# Side-chain swaps in an antibody Fv against toxin MazF

The target is the bacterial toxin MazF: MKRGEIRTLQADGYASKPRPLVIVQSDAVDRFDSVITCLLTSYDSSDIDTRVRLEPSPENGLNKVSYVMTDKIVTVDRKLLGYQVGVVDDAAMANIGRQLMRVLGLL

The starting Fv, numbered sequentially along each chain: VH: QVQLVQSGAEVKKPGASVKVSCKGSGYTFSHLYMHWVRQAPGQRLEWIGEIILEKGTAKYNQKFKGRVTLTVDISASTAYMELSSLRSEDTAVYYCARPIPLDFDISGPAIWGQGTLVTVSS VL: DVVMTQSPLSLPVTPGEPASISCRSSQSLVNDDGPIDLNWYLQKPGQSPQLLIYGASSRFSGVPDRFSGSGSGTDFTLKISRVEAEDVGVYYCMQGLESPITFGQGTKVEIK

All structures and outcomes here are computed predictions, and none has been measured in the laboratory.

## Round 1: VH His31Val

Valine replaces VH His31 in CDR-H1. The starting design has no reliable placement on MazF, so the histidine's contacts are unknown. Predicted binding holds steady, and the start remains the baseline. The variant cannot be placed either, leaving no contacts to interpret.

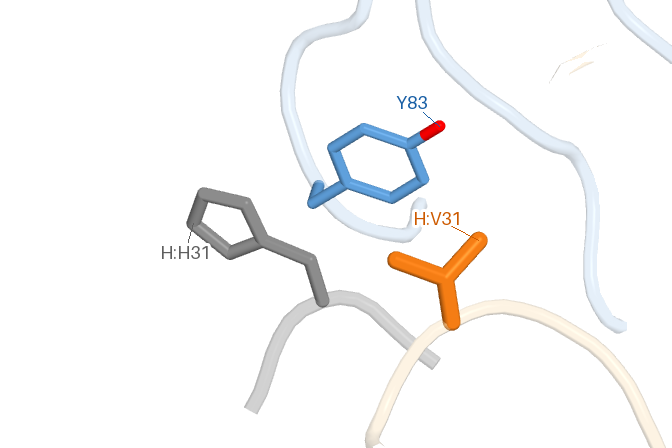
VH His31Val near target Tyr83, with the old side chain gray, the new one orange and the target blue. Here and below, any dashes link polar atoms that lie close in one sampled model; the description keeps to bonds found in a majority of the models.

## Round 2: VH Ser107Ala

This swap removes the hydroxyl of VH Ser107, a CDR-H3 residue whose contacts are likewise unknown. The modelled interaction is strengthened, and the variant becomes the baseline. The Fv now settles into a defined position, with Ala107 grazing target Ser16 and Lys17. So light a contact suggests that alanine helps by shaping the loop, or by sparing a hydroxyl from burial.

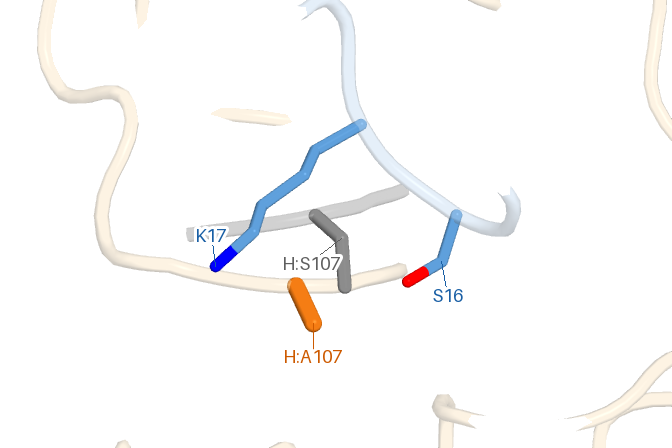
VH Ser107Ala with target Ser16 and Lys17.

## Round 3: VL Asp32Glu

VL Asp32 in CDR-L1, which just reaches target Arg51, is lengthened to glutamate. Set against the baseline, the variant is indistinguishable in predicted binding and is not kept. Glu32 forms a salt bridge with target Lys72, and VH Leu102 meets target Val85, but VH Lys59 loses its hydrogen bond to the target Asp12 backbone. The gains and the loss may cancel.

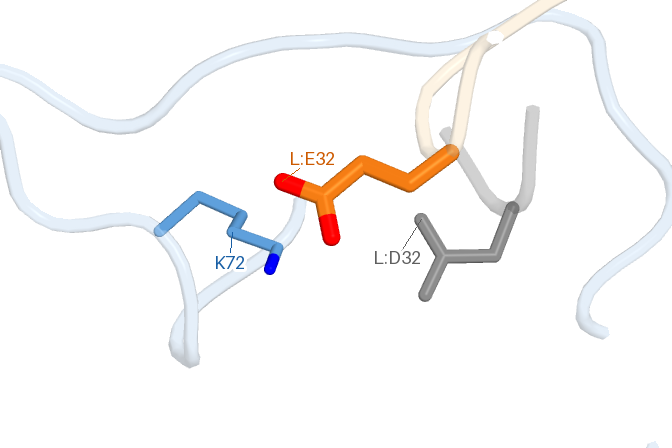
VL Asp32Glu with target Lys72.

## Round 4: VL Tyr54Trp

Tryptophan replaces VL Tyr54, a framework residue that brushes target Lys64. The variant is predicted to bind about as well, so tyrosine stays. The larger ring still only skims that lysine. Elsewhere, VH Glu54 comes to rest against target Tyr83, while VH Lys55 and Lys59 lose their hydrogen bonds to the backbones of target Lys79 and Asp12. Extra aromatic surface seems to offer little here.

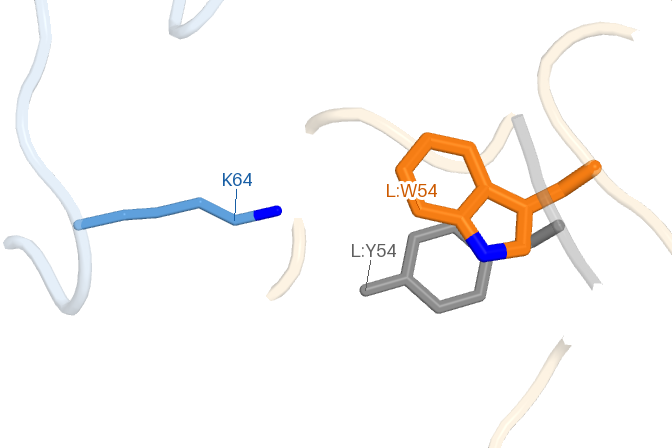
VL Tyr54Trp with target Lys64.

## Round 5: VL Asp37Pro

VL Asp37 in CDR-L1, which forms a salt bridge with target Lys17, becomes proline. Taken alone, this swap is expected to loosen binding, and the baseline stands. The Fv no longer has a dependable position on the target. Proline removes the charge that complements the lysine and also constrains the backbone, and either effect could be responsible.

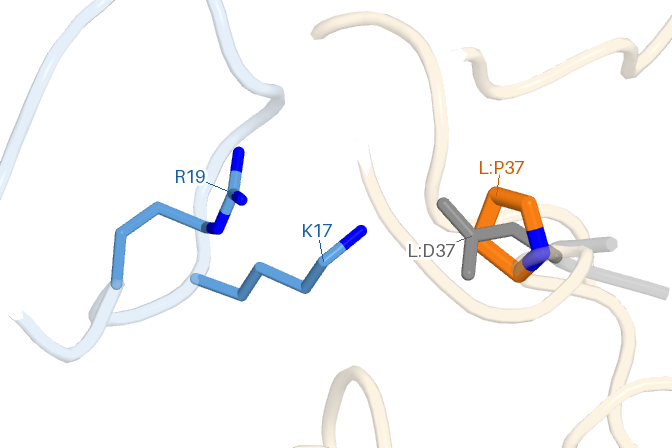
VL Asp37Pro with target Lys17 and Arg19.

## Round 6: VH Ala110Val

Valine replaces VH Ala110, a CDR-H3 residue with no lasting target contact. Computed affinity is similar to that of the baseline, which is retained. Valine also stays clear of MazF, while VH Ala107 leans on target Lys17 and VH Lys59 lets go of the target Asp12 backbone. The position apparently has room for a little more bulk.

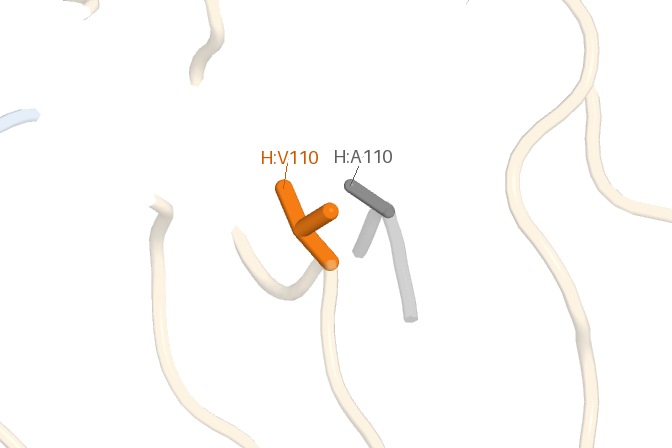
VH Ala110Val, with no target residue close enough to draw.

## Round 7: VL Asp37Arg

Arginine reverses the charge of VL Asp37, the salt-bridge partner of target Lys17. Predicted binding deteriorates sharply, and the swap is dropped. No trustworthy bound arrangement remains. Proline and arginine both remove the carboxylate, which points to the salt bridge as the shared loss. Arginine probably costs more because it also sets a bulky positive group beside the lysine.

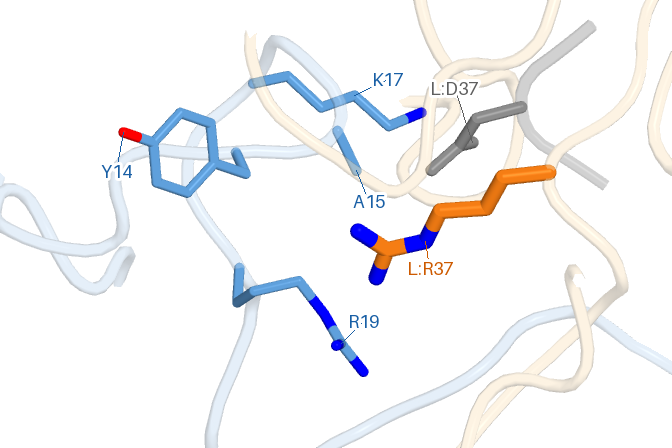
VL Asp37Arg with target Tyr14, Ala15, Lys17 and Arg19.

## Round 8: VH Tyr27Phe and VL Gly96Tyr

VH Tyr27 in CDR-H1, which makes no persistent target contact, becomes phenylalanine. VL Gly96 in CDR-L3, whose backbone hydrogen-bonds to target Ser16, becomes tyrosine. The modelled strength of the interaction is preserved, and neither swap is carried forward.

Phe27 remains out of contact, while VL Tyr96 and VH Ala107 lie against target Lys17. Target Ser16 loses its hydrogen bonds with VL residue 96 and VH Gly108, along with its packing against VL Ile101, and VH Lys59 releases the target Asp12 backbone. The new packing may offset these losses, though the effects of the two swaps cannot be separated.

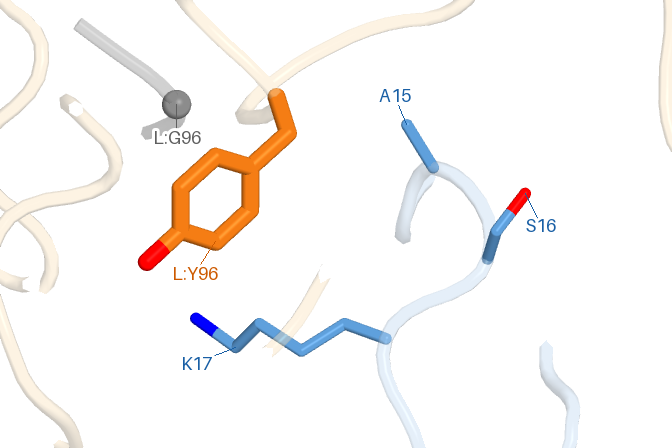
VL Gly96Tyr with target Ala15, Ser16 and Lys17.

## Round 9: VH Ile52Met

VH Ile52 in CDR-H2, which rests on target Gln10, becomes methionine. Compared with the baseline, predicted binding is much the same, and isoleucine stays. Methionine covers the same glutamine, suggesting that a branched and a flexible nonpolar side chain serve equally well.

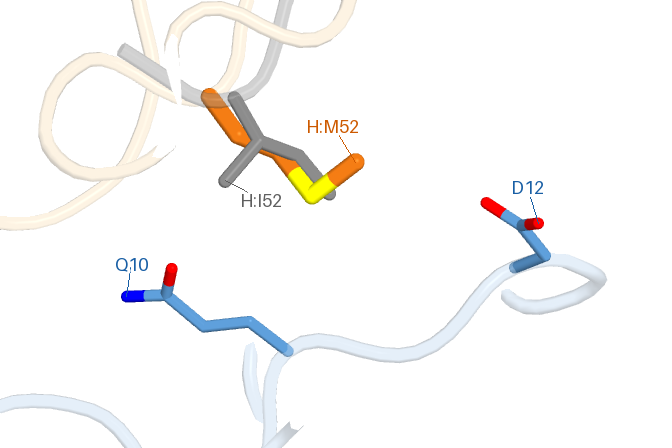
VH Ile52Met with target Gln10 and Asp12.

## Round 10: VH Pro109Ala

Alanine replaces VH Pro109, a CDR-H3 residue that does not consistently touch MazF. The variant is predicted to bind far worse and is set aside. Its position on the target becomes uncertain, and direct contacts do not explain why. The proline ring may hold the loop in a shape that presents its neighbors to the target.

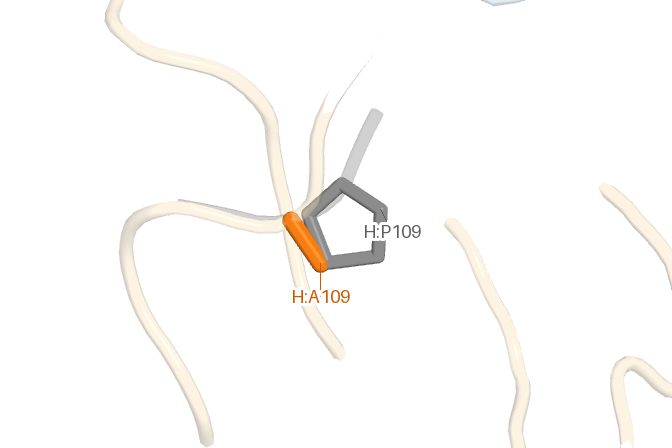
VH Pro109Ala laid onto the earlier design's pose, with no target residue close enough to draw.

## Round 11: VH Gly108Thr

VH Gly108 in CDR-H3, which shares a backbone-to-backbone hydrogen bond with target Ser16, becomes threonine. On its own, the swap is expected to make binding far weaker, so glycine stays. The Fv can no longer be placed with confidence. The same hydrogen bond disappears in round 8 at no net cost, so the likelier cause is that a branched side chain crowds the site or disfavors a backbone turn open to glycine.

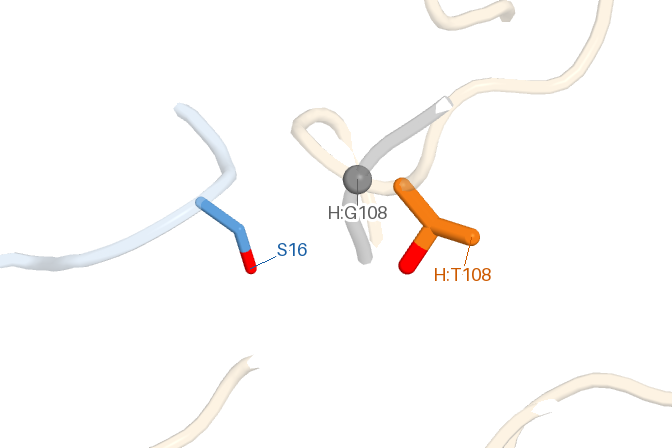
VH Gly108Thr laid onto the earlier design's pose, with target Ser16.

## Round 12: VH Glu50Gln

VH Glu50 in CDR-H2, in glancing contact with target Ala15 and Ser16, becomes its neutral amide, glutamine. Computed affinity is similar, and the baseline is unchanged. Gln50 hydrogen-bonds to the target Ala15 backbone. Opposite these uncharged residues, the negative charge appears dispensable.

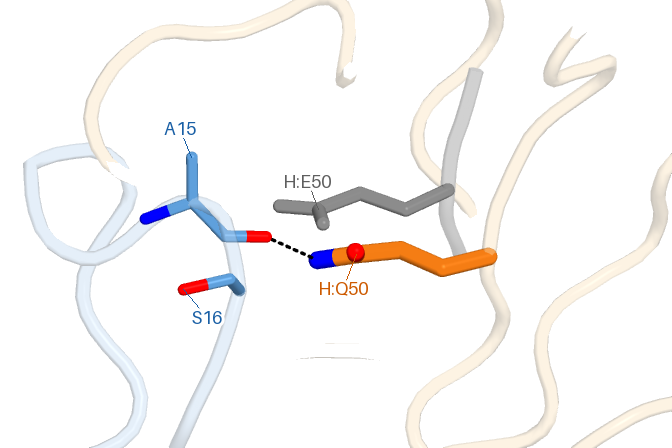
VH Glu50Gln with target Ala15 and Ser16.

## Round 13: VH Tyr33Thr and VH Ile106Val

VH Tyr33 in CDR-H1, which lies across target Lys17 and Pro18, becomes threonine. VH Ile106 in CDR-H3, which grazes the same lysine, becomes valine. Predicted binding deteriorates, and both swaps are dropped. The variant has no well-defined place on MazF. Aromatic rings fit well against proline and the hydrocarbon stem of lysine, so losing the tyrosine is a plausible cause, but neither swap is tested alone.

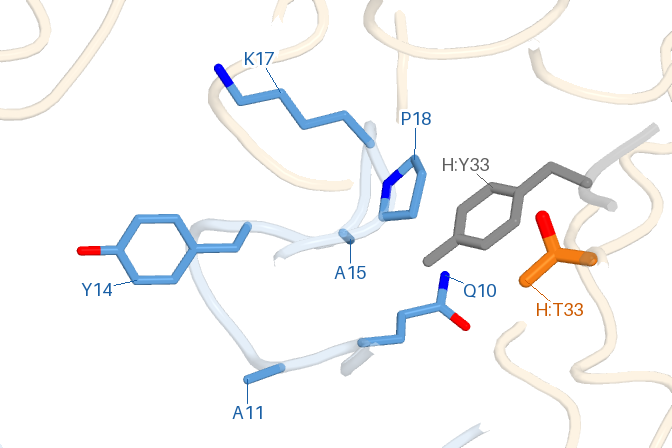
VH Tyr33Thr with nearby target residues, including Gln10, Tyr14, Lys17 and Pro18.

## Round 14: VH Lys55Phe and VL Pro35Met

VH Lys55 in CDR-H2, hydrogen-bonded to the target Lys79 backbone, becomes phenylalanine. VL Pro35 in CDR-L1, which lightly touches target Lys17, Ser42 and Tyr43, becomes methionine. The modelled interaction is strengthened, and both swaps enter the baseline.

Phe55 sits against target Gln10 and Met35 against target Tyr43. VH Leu102 also meets target Val85, while VL Gly96 loses its backbone hydrogen bond to target Ser16. Closer nonpolar packing probably outweighs the hydrogen bonds given up, although the credit belongs only to the pair.

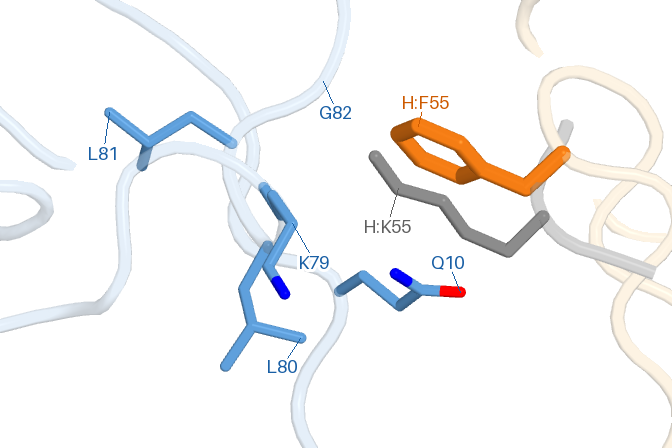
VH Lys55Phe with target Gln10, Lys79, Leu80, Leu81 and Gly82.

## Round 15: VH Phe104Asn

Asparagine replaces VH Phe104 in CDR-H3, which rests on target Pro20 and hydrogen-bonds through its backbone to target Lys17. Set against the baseline, the variant is inferior in predicted binding and is not kept. Asn104 retains these contacts and adds a hydrogen bond to the target Leu40 backbone, so the contacts alone do not explain the decline. A small amide presumably fills the site less fully than the ring and costs more to strip of water.

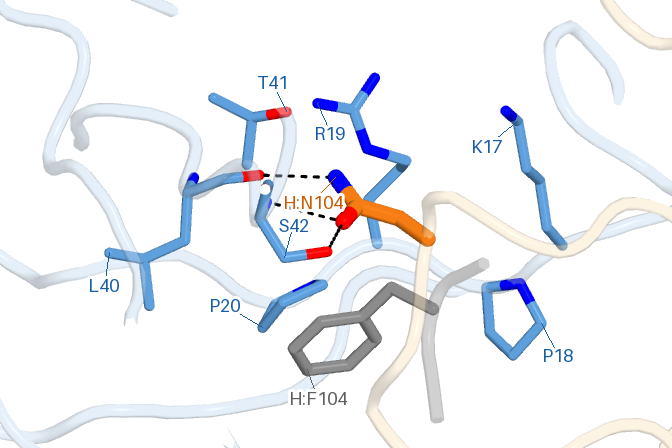
VH Phe104Asn with nearby target residues, including Lys17, Pro18, Pro20 and Leu40.

## Round 16: VH Pro99Asn

VH Pro99, at the base of CDR-H3 and without any stable target contact, becomes asparagine. The variant is predicted to bind far better and becomes the baseline. Asn99 itself only brushes target Pro18. Further along the loop, the VH Pro101 backbone gains a hydrogen bond to target Tyr83, and the VH Phe104 backbone loses its bond to target Lys17. Lifting the proline's constraint may let the whole loop seat more favorably.

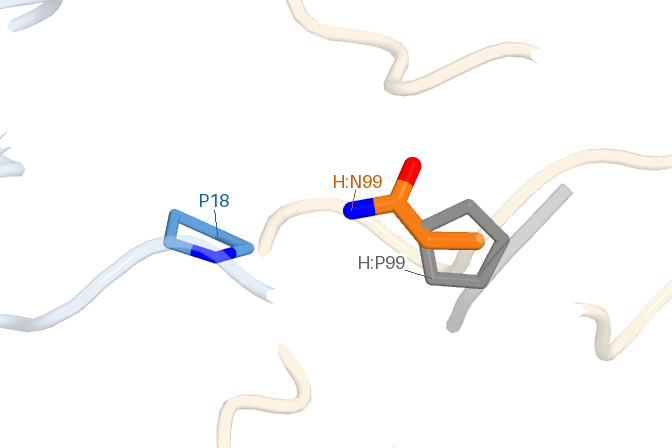
VH Pro99Asn with target Pro18.

## The resulting design

The best design carries VH Lys55Phe, VH Pro99Asn, VH Ser107Ala and VL Pro35Met. It ranks far above the start in predicted binding, and its interface is modelled with confidence.

Its sequence: VH: QVQLVQSGAEVKKPGASVKVSCKGSGYTFSHLYMHWVRQAPGQRLEWIGEIILEFGTAKYNQKFKGRVTLTVDISASTAYMELSSLRSEDTAVYYCARNIPLDFDIAGPAIWGQGTLVTVSS VL: DVVMTQSPLSLPVTPGEPASISCRSSQSLVNDDGMIDLNWYLQKPGQSPQLLIYGASSRFSGVPDRFSGSGSGTDFTLKISRVEAEDVGVYYCMQGLESPITFGQGTKVEIK

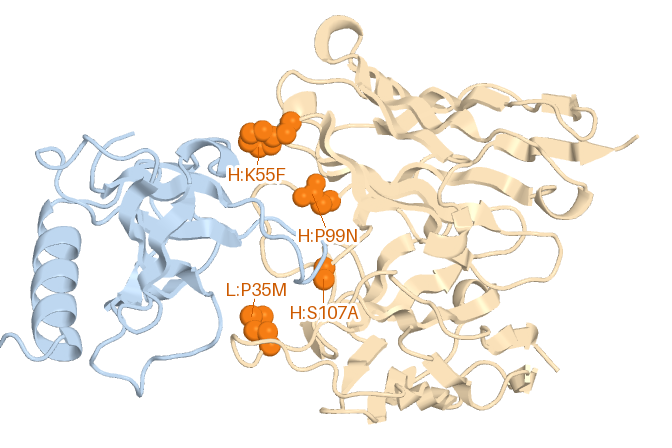
The whole final complex, with MazF pale blue, the Fv pale orange and the side chains that differ from the start as orange spheres.

## What MazF asks of a binder

The predictions favor a binder that surrounds the target stretch from Ser16 to Pro20 with acids and aromatic rings. The clearest cases are an acid at VL 37, facing target Lys17, and phenylalanine at VH 104, covering target Thr8, Pro18 and Pro20. VH Tyr33 lies along target Ser16 to Pro18, though its value is tested only in a paired swap. The final model also shows untested salt bridges from VL Asp33 to target Arg19, VH Asp105 to target Lys64, and VH Lys59 to target Asp12.

Around this center, the predictions favor nonpolar packing: isoleucine or methionine at VH 52 against target Gln10, and the combination of VH Phe55 on target Gln10 and Gly82 with VL Met35 on target Tyr43. The shape of CDR-H3 appears to matter as much as its contacts. The preferred VH residues are Asn99, Ala107, Gly108 and Pro109, in a loop whose Pro101 and Leu102 reach target Tyr83, Asn63 and Val85.

The models disfavor proline or arginine at VL 37, asparagine at VH 104, threonine at VH 108 and alanine at VH 109. Proline must be judged by position, since it is preferred at VH 109 and better replaced at VH 99. Conservative swaps at VL 32, VL 54, VH 50 and VH 110 leave predicted binding about level, even when they add a hydrogen bond or a salt bridge.